The target is signal recognition particle 19 kDa protein from Desulfurococcales: MSRDYKGRKIVIYPQYIDSTIPRSRGRRIPRNLAVSKPKIEEIIKAANELGLNPQYEESAYPKYWWMKGRVIVDKVGSKLNTLKIIAKKIKDLRK

The starting binder is a 123-residue nanobody: EVQLVESGGGLVQPGGSLTLSCAASGFTSIYHTMAWYRQAPGKKRELVAYIFGESLIYYMDSVKGRFTISRDNAKNSVYLQMNSLRAEDTAVYYCAKTSTWRRNLNEDDFDYWGQGTLVTVSS

The predicted pose of the binder on its target:
Amino acid sequence: MSRDYKGRKIVIYPQYIDSTIPRSRGRRIPRNLAVSKPKIEEIIKAANELGLNPQYEESAYPKYWWMKGRVIVDKVGSKLNTLKIIAKKIKDLRK
Amino acid sequence: EVQLVESGGGLVQPGGSLTLSCAASGFTSIYHTMAWYRQAPGKKRELVAYIFGESLIYYMDSVKGRFTISRDNAKNSVYLQMNSLRAEDTAVYYCAKTSTWRRNLNEDDFDYWGQGTLVTVSS
């Protein structure tokens, strides 16, 4: 029985795909593939249109009232691949 | 600590309009789902509309094109503009909040509820 990678999930924080954030502060994809200051609802909308069954969870211990939570999505291939396709989808939705 | 207070209900004729308001306190992030539910006498409470953040919006089919959900983040308030009201829209309308979002939100996902505001559509 092969594993269904679409059934496995990953956690996405906005900084993972944010082109304004250096890798040392949490960006996980190349800057040219990232998007500037992605919003949580953009990540949800992109993932939803890609059929990745997104869910939002607030941070367990937010230190600031404006602190963002995280989005949980189905994985497509690697975690890195999933981040890249979501970032690309957000770019497409912004046009 | 979270409090939700609905207002704007009342008696209106068929075809009329009302704006419901939900004043929220005890939180400041926009990354939560605010919903309007309604319950008619003898019926189960049903989801009318919700908004997550600024732009993730849902409407039940029977109110699409007639109702508009919106929010004012500066006032921490959510609104339901109800147009072209019909007798079947008569219900107590509840504001509800959850700190999550998922495609198939249901009543049990909501942690906080207001006390409701009555809307009566009657000739």

The site pairs a target helix, carrying Ile40, Glu41, Ile44 and Asn48, with an extended stretch from Pro54 to Glu58. Numbering runs sequentially along each chain, without an antibody scheme. Every structure and binding outcome here is computed rather than measured.

The target's Ile40, Ile44 and Tyr56 form a hydrophobic patch, which the binder covers with Tyr31 from CDR1 and Phe52 and Leu56 from CDR2. In CDR3, Trp101 rests against target Ile44 and Pro54, while its backbone pairs with that of target Tyr56. Around this core, binder Ser99 hydrogen-bonds to target Glu58, Thr100 to the target's Tyr56 backbone, and Arg103 to target Asn48. Binder Glu54 forms a salt bridge with target Lys39.

Each candidate is built from the best design so far, the working design, and compared with it. Mutations carry forward only when the candidate improves on it.

The first candidate combines Thr100→Asn and Trp101→Phe. Swapped into the working design, they are predicted to impair binding severely. Both original residues hold the target's Tyr56 backbone, so changing them together may loosen the grip of CDR3 on that strand. The candidate cannot be placed reliably on the target, leaving its contacts unknown.

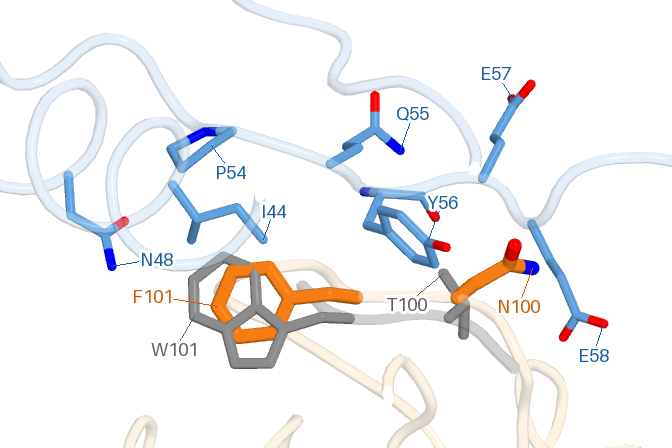
Thr100→Asn and Trp101→Phe near target Ile44 and Tyr56, with old side chains in gray, new ones in orange and target residues in blue. Throughout, dashed lines are the polar contacts of just the one model drawn; the description keeps to bonds found in a majority of the models.

Tyr31→Phe, Phe52→Arg and Ser99→Asp probably lower affinity a great deal, per the model. No dependable structure emerges, but chemistry suggests two liabilities: arginine brings a charge to the hydrophobic patch, and aspartate puts an acid beside target Glu58. Neither is tested alone.

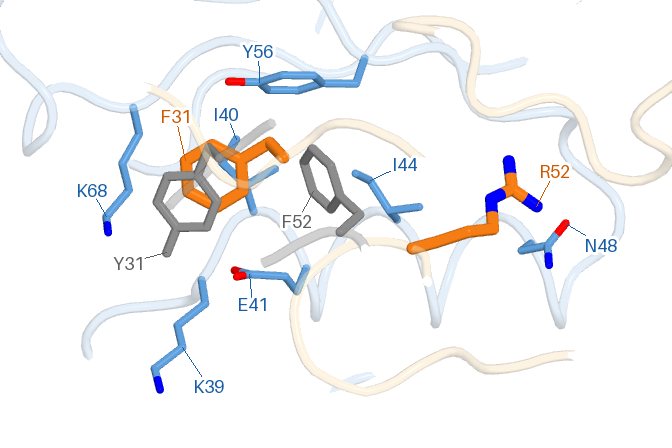
Tyr31→Phe and Phe52→Arg beside target Ile40, Ile44 and Tyr56.

Computationally, the binder carrying Arg102→Lys binds comparably to the working design. This CDR3 arginine only grazes target Pro54 and Gln55. Lysine keeps the charge and settles against Gln55, a contact that seems to add little, so arginine stays.

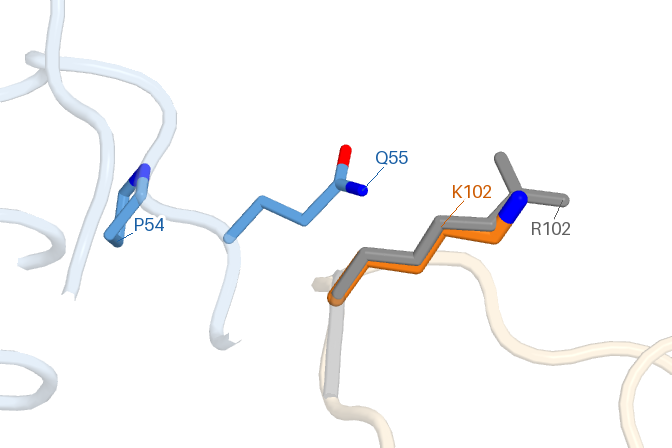
Arg102→Lys beside target Pro54 and Gln55.

Introduced together, Ser99→Thr and Arg102→Pro sharply weaken predicted binding. Proline restricts the backbone and could distort CDR3, while threonine adds a branch where serine bonds to target Glu58. With the binder's position uncertain, either could be responsible.

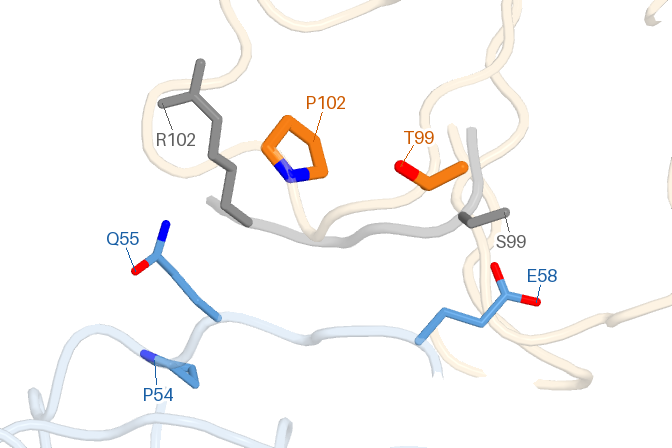
Ser99→Thr and Arg102→Pro with target Pro54, Gln55 and Glu58.

Per the model, Trp101→Gln, Arg102→His and Arg103→Ala probably cost much of the affinity. The new contacts are unresolved, but the mutations remove both the ring covering target Ile44 and the side chain bonding to target Asn48, plausibly leaving CDR3 with too little hold.

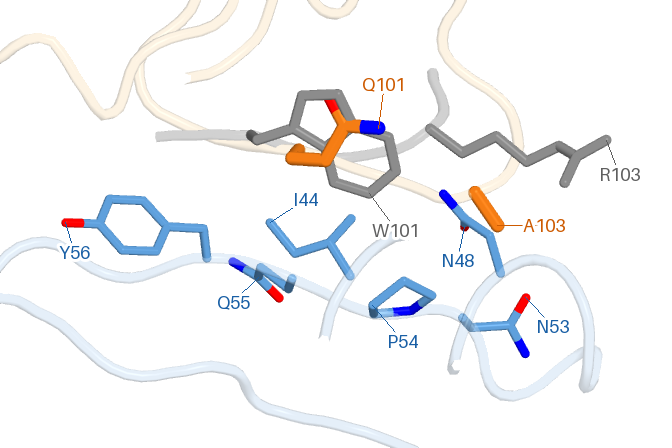
Trp101→Gln and Arg103→Ala near target Ile44, Asn48 and Pro54.

The candidate with Thr33→Ile, Thr100→Asn and Trp101→Tyr is computed to bind far less favorably than the working design, and finds no convincing position on the target. Binder Thr33 has no lasting target contact, whereas Thr100 and Trp101 both hold the target strand. The loss cannot be assigned to any one mutation.

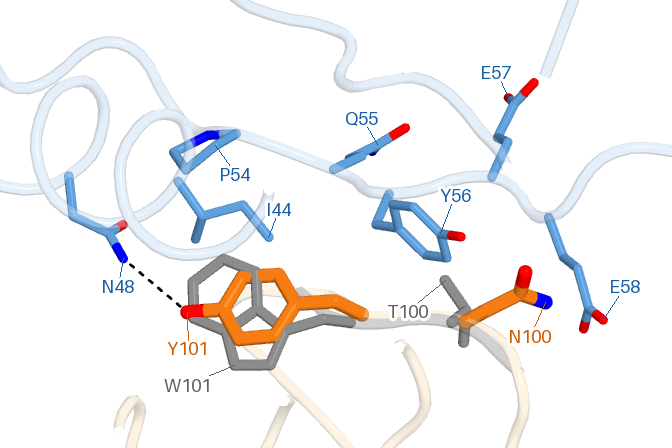
Thr100→Asn and Trp101→Tyr near target Ile44, Asn48 and Tyr56.

Placed in the working design, Thr33→Ile, Ser99→Tyr and Trp101→Phe greatly impair modelled binding. Tyrosine may be unable to reproduce serine's hydrogen bond to target Glu58, and phenylalanine offers target Ile44 a smaller ring with no polar group. There is no trustworthy structure to check either idea against.

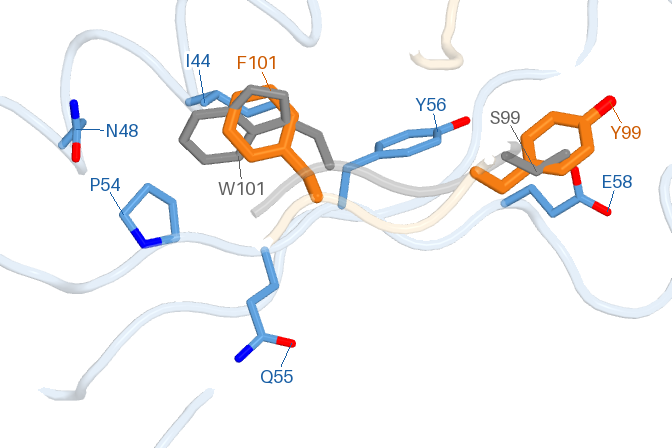
Ser99→Tyr and Trp101→Phe, overlaid on the working design's pose, near target Ile44, Tyr56 and Glu58.

Trp101→Gln with Arg103→Ser probably lowers affinity steeply, according to the model, and leaves the binding geometry unclear. Flexible, polar glutamine is likely a poor cover for target Ile44, and serine may be too short to reach target Asn48 as arginine does.

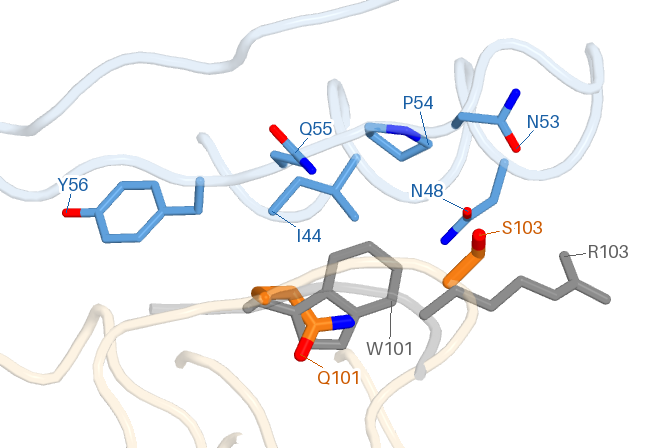
Trp101→Gln and Arg103→Ser near target Ile44, Asn48 and Pro54.

With Glu54→Arg in CDR2, the binder is predicted to bind about as well as the working design. Glutamate attracts target Lys39 but sits near the like charge of target Glu41. Arginine gives up the salt bridge and trades that repulsion for one with Lys39. The backbone hydrogen bond to Glu41 survives, and the side chain's charge appears to matter little.

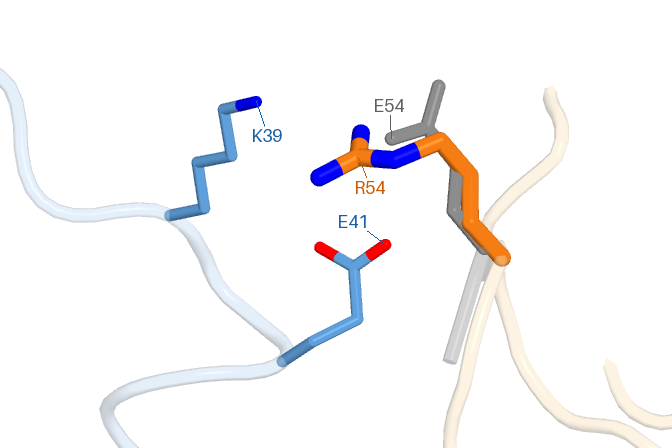
Glu54→Arg beside target Lys39 and Glu41.

Swapped in at the same position, Glu54→Tyr leaves predicted binding essentially unchanged. The neutral ring removes the salt bridge and the repulsion together, and these may offset each other. The backbone bond to target Glu41 persists, and binder Phe52 now touches that residue too. Glutamate stays in the working design.

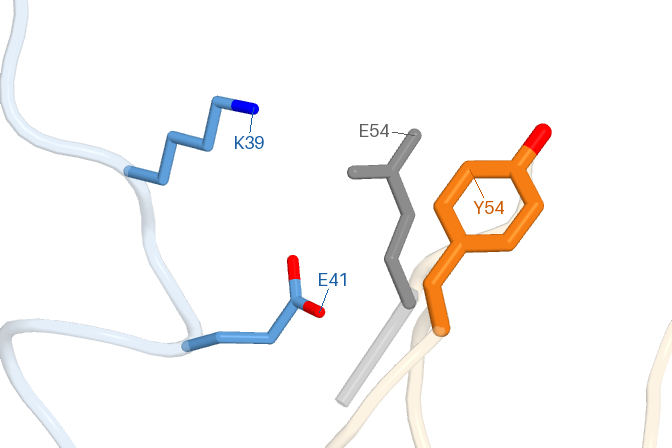
Glu54→Tyr beside target Lys39 and Glu41.

Per the model, Ser55→His and Trp101→Phe probably reduce affinity by a wide margin. Binder Ser55 only brushes target Glu41 and Lys45, so suspicion falls on the more engaged position 101. Still, the complex is too uncertain to rule out crowding by histidine.

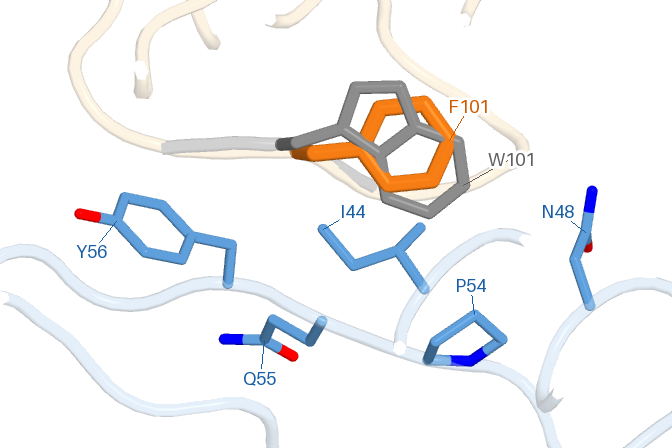
Trp101→Phe near target Ile44, Pro54 and Tyr56.

Computationally, the binder carrying Trp101→Leu and Arg102→His binds much less favorably, with no settled placement. Leucine is hydrophobic but lacks the broad, flat face that tryptophan lays against target Ile44 and Pro54. Hydrophobicity alone may be insufficient here, though histidine could share the blame.

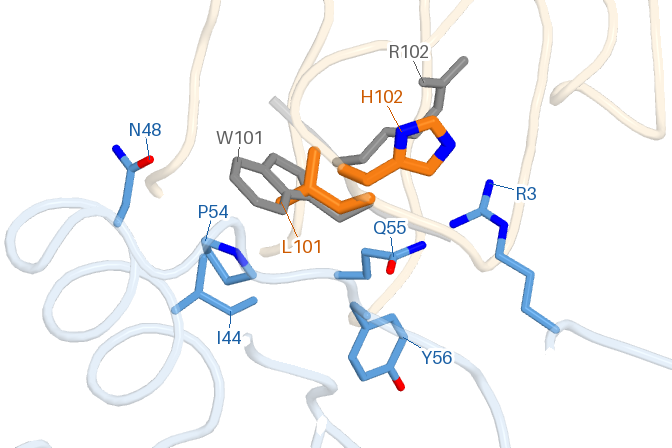
Trp101→Leu and Arg102→His near target Ile44, Pro54 and Gln55.

On its own in the working design, Ser99→Arg makes little difference to predicted binding. Serine's hydrogen bond to target Glu58 becomes a salt bridge, and the side chains remain in contact. One polar interaction seems to replace another of similar worth, and the candidate is set aside.

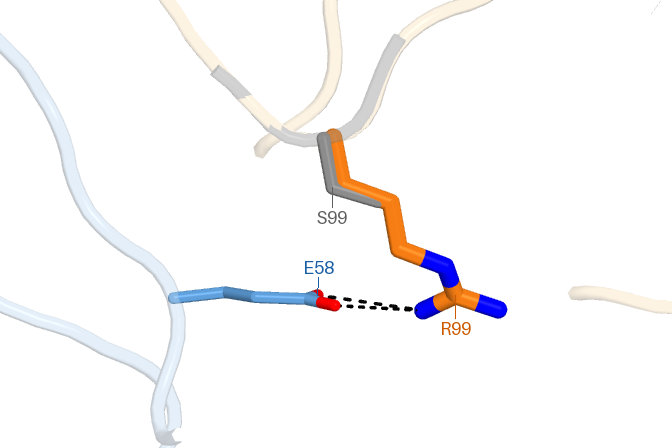
Ser99→Arg beside target Glu58.

Tyr31→Leu and Trp101→Leu probably cause a large drop in affinity, the model suggests. The original rings cover target Ile40, Tyr56, Ile44 and Pro54 between them. Two smaller, branched side chains may leave that surface poorly filled, although no reliable structure shows it.

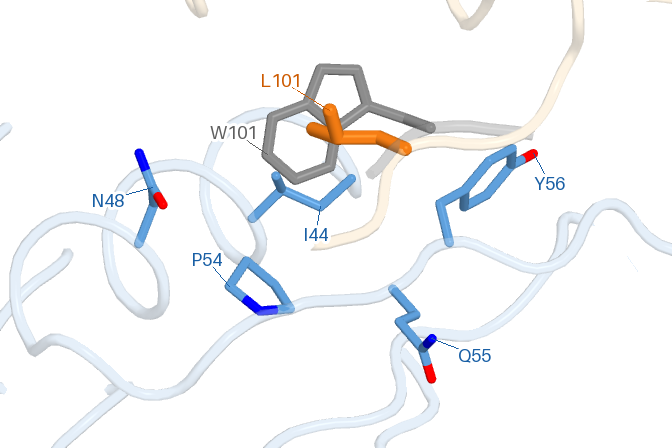
Trp101→Leu near target Ile44, Pro54 and Tyr56.

The binder carrying Ser29→Val is computed to bind far worse than the working design. This CDR1 serine has no persistent target contact, and the candidate cannot be positioned with confidence, so contacts do not explain the result. A change in loop shape is one possibility.

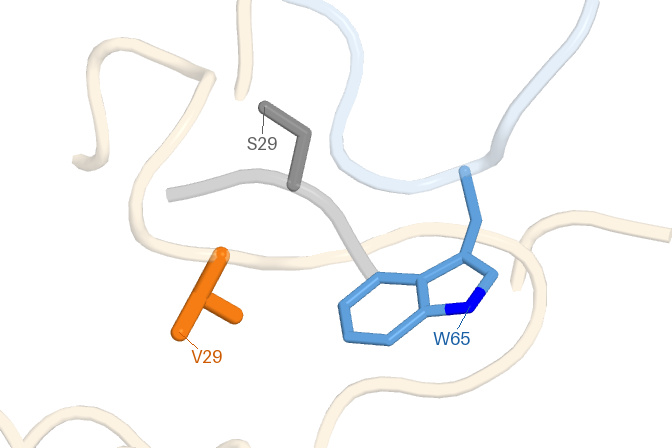
Ser29→Val, overlaid on the working design's pose, with target Trp65.

Swapped into the working design, Arg102→Phe leaves modelled binding about the same. Like lysine, phenylalanine lies against target Gln55, which arginine only skims. This position apparently does not need a positive charge.

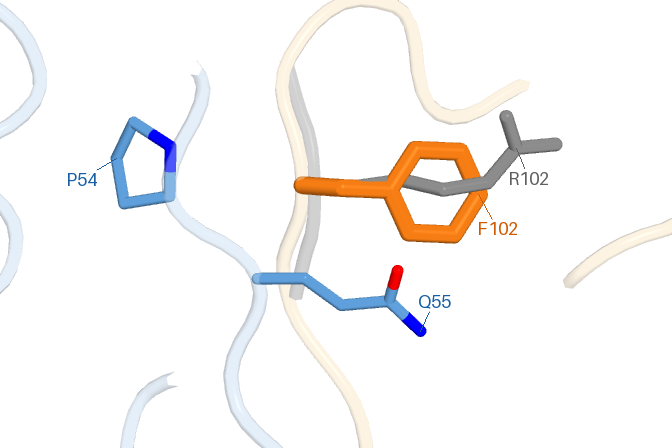
Arg102→Phe beside target Pro54 and Gln55.

Per the model, Phe27→Tyr, Thr28→Leu and Trp101→Tyr probably boost affinity, and all three enter the working design. Binder Tyr101 gives up tryptophan's contact with target Pro54 but still covers Ile44 and pairs with the Tyr56 backbone. It also hydrogen-bonds to target Asn48, as suits a ring with a hydroxyl at its tip.

Elsewhere, binder His32 gains a hydrogen bond to target Glu58, while the binder loses its Glu54 salt bridge and the hydrogen bonds from Ser99 and Arg103. Neither new CDR1 residue touches the target steadily, yet they may shape their loop, so Tyr101 cannot take sole credit. The same tyrosine fares badly alongside Thr33→Ile and Thr100→Asn, which shows how much the accompanying mutations matter.

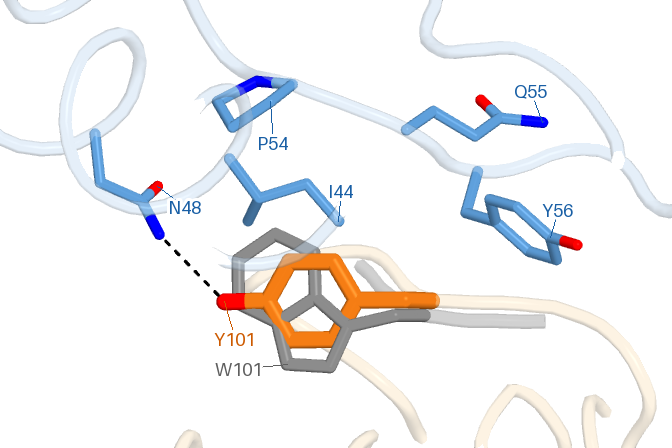
Trp101→Tyr near target Ile44, Asn48 and Tyr56.

Computationally, the binder carrying Gly53→His binds more favorably than this new working design, and the mutation is kept. Glycine hardly reaches target Glu41, whereas histidine lies against it and forms a hydrogen bond. Binder Tyr31 also gains a bond to Glu41, and Tyr27 now meets target Pro62 and Lys63.

In exchange, binder Phe52 loses contact with target Ile40, and binder Glu54 loses both its backbone bond to Glu41 and its unfavorable closeness to that acid. The gain plausibly comes from giving target Glu41 better partners.

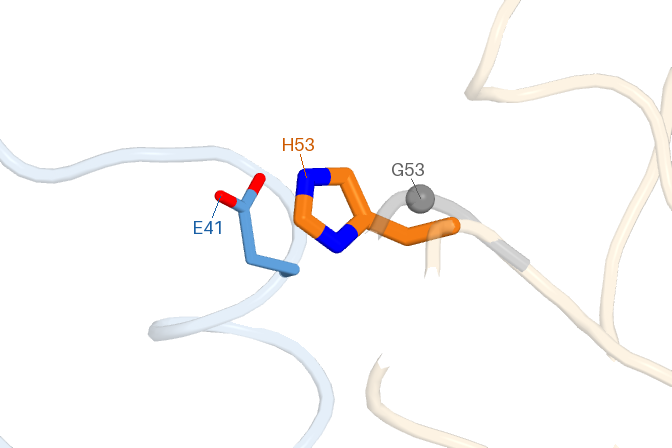
Gly53→His beside target Glu41.

Added to the working design, Leu56→Ile and Ser99→Arg boost predicted binding, and both carry forward. Leucine at this point touches only target Ile44, while isoleucine, branched nearer the backbone, touches Glu41 as well. Arginine adds a salt bridge to target Glu58, and binder Phe52 regains target Ile40. Ser99→Arg alone is neutral in the starting design, but serine has since lost its hydrogen bond, so either mutation or both could be helping.

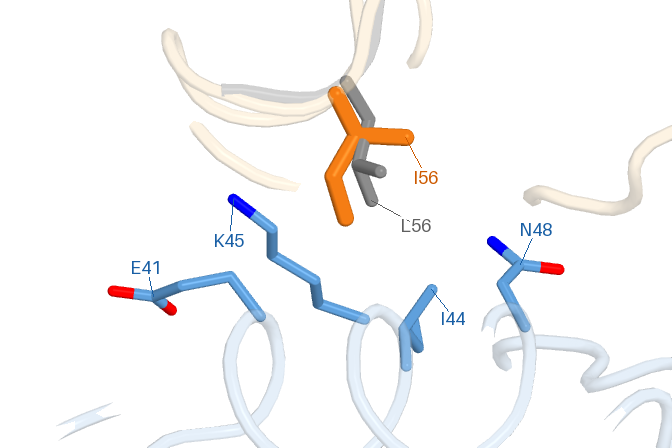
Leu56→Ile near target Glu41, Ile44, Lys45 and Asn48.

That candidate is the best overall. It carries Phe27→Tyr, Thr28→Leu, Gly53→His, Leu56→Ile, Ser99→Arg and Trp101→Tyr, has a confidently modelled interface, and is predicted to bind far better than the start.

Its sequence is: EVQLVESGGGLVQPGGSLTLSCAASGYLSIYHTMAWYRQAPGKKRELVAYIFHESIIYYMDSVKGRFTISRDNAKNSVYLQMNSLRAEDTAVYYCAKTRTYRRNLNEDDFDYWGQGTLVTVSS

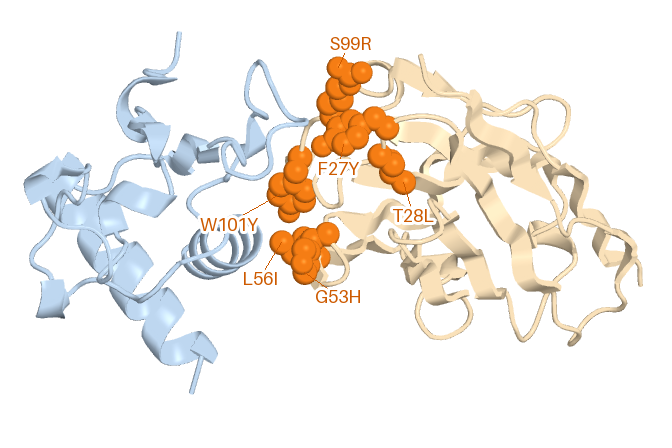
The final complex, with the target in pale blue, the binder in pale orange and side chains that differ from the start as orange spheres.

The predictions favor a binder that covers the target's Ile40, Ile44 and Tyr56 with aromatic rings at positions 31, 52 and 101, supported by a branched hydrophobic residue at 56. At binder position 101, only tryptophan and tyrosine, both rings that can donate a hydrogen bond, appear in well-ranked designs. Those designs also keep binder Thr100 and the backbone pairing with target Tyr56.

Around that core, they favor partners for the target's two acids: binder His53 and Tyr31 for Glu41, and binder His32 and Arg99 for Glu58. Binder Tyr27 extends the final interface with a hydrogen bond to the backbone of target Pro62. Binder positions 54 and 102 are more forgiving, accepting charged or aromatic side chains with little predicted change.

The predictions argue against valine at binder position 29, even though the serine there makes no steady contact. They also discourage phenylalanine, leucine or glutamine at 101, asparagine at 100, proline at 102, a charge at 52 and an acid at 99, although each of these is seen only in combination with other mutations.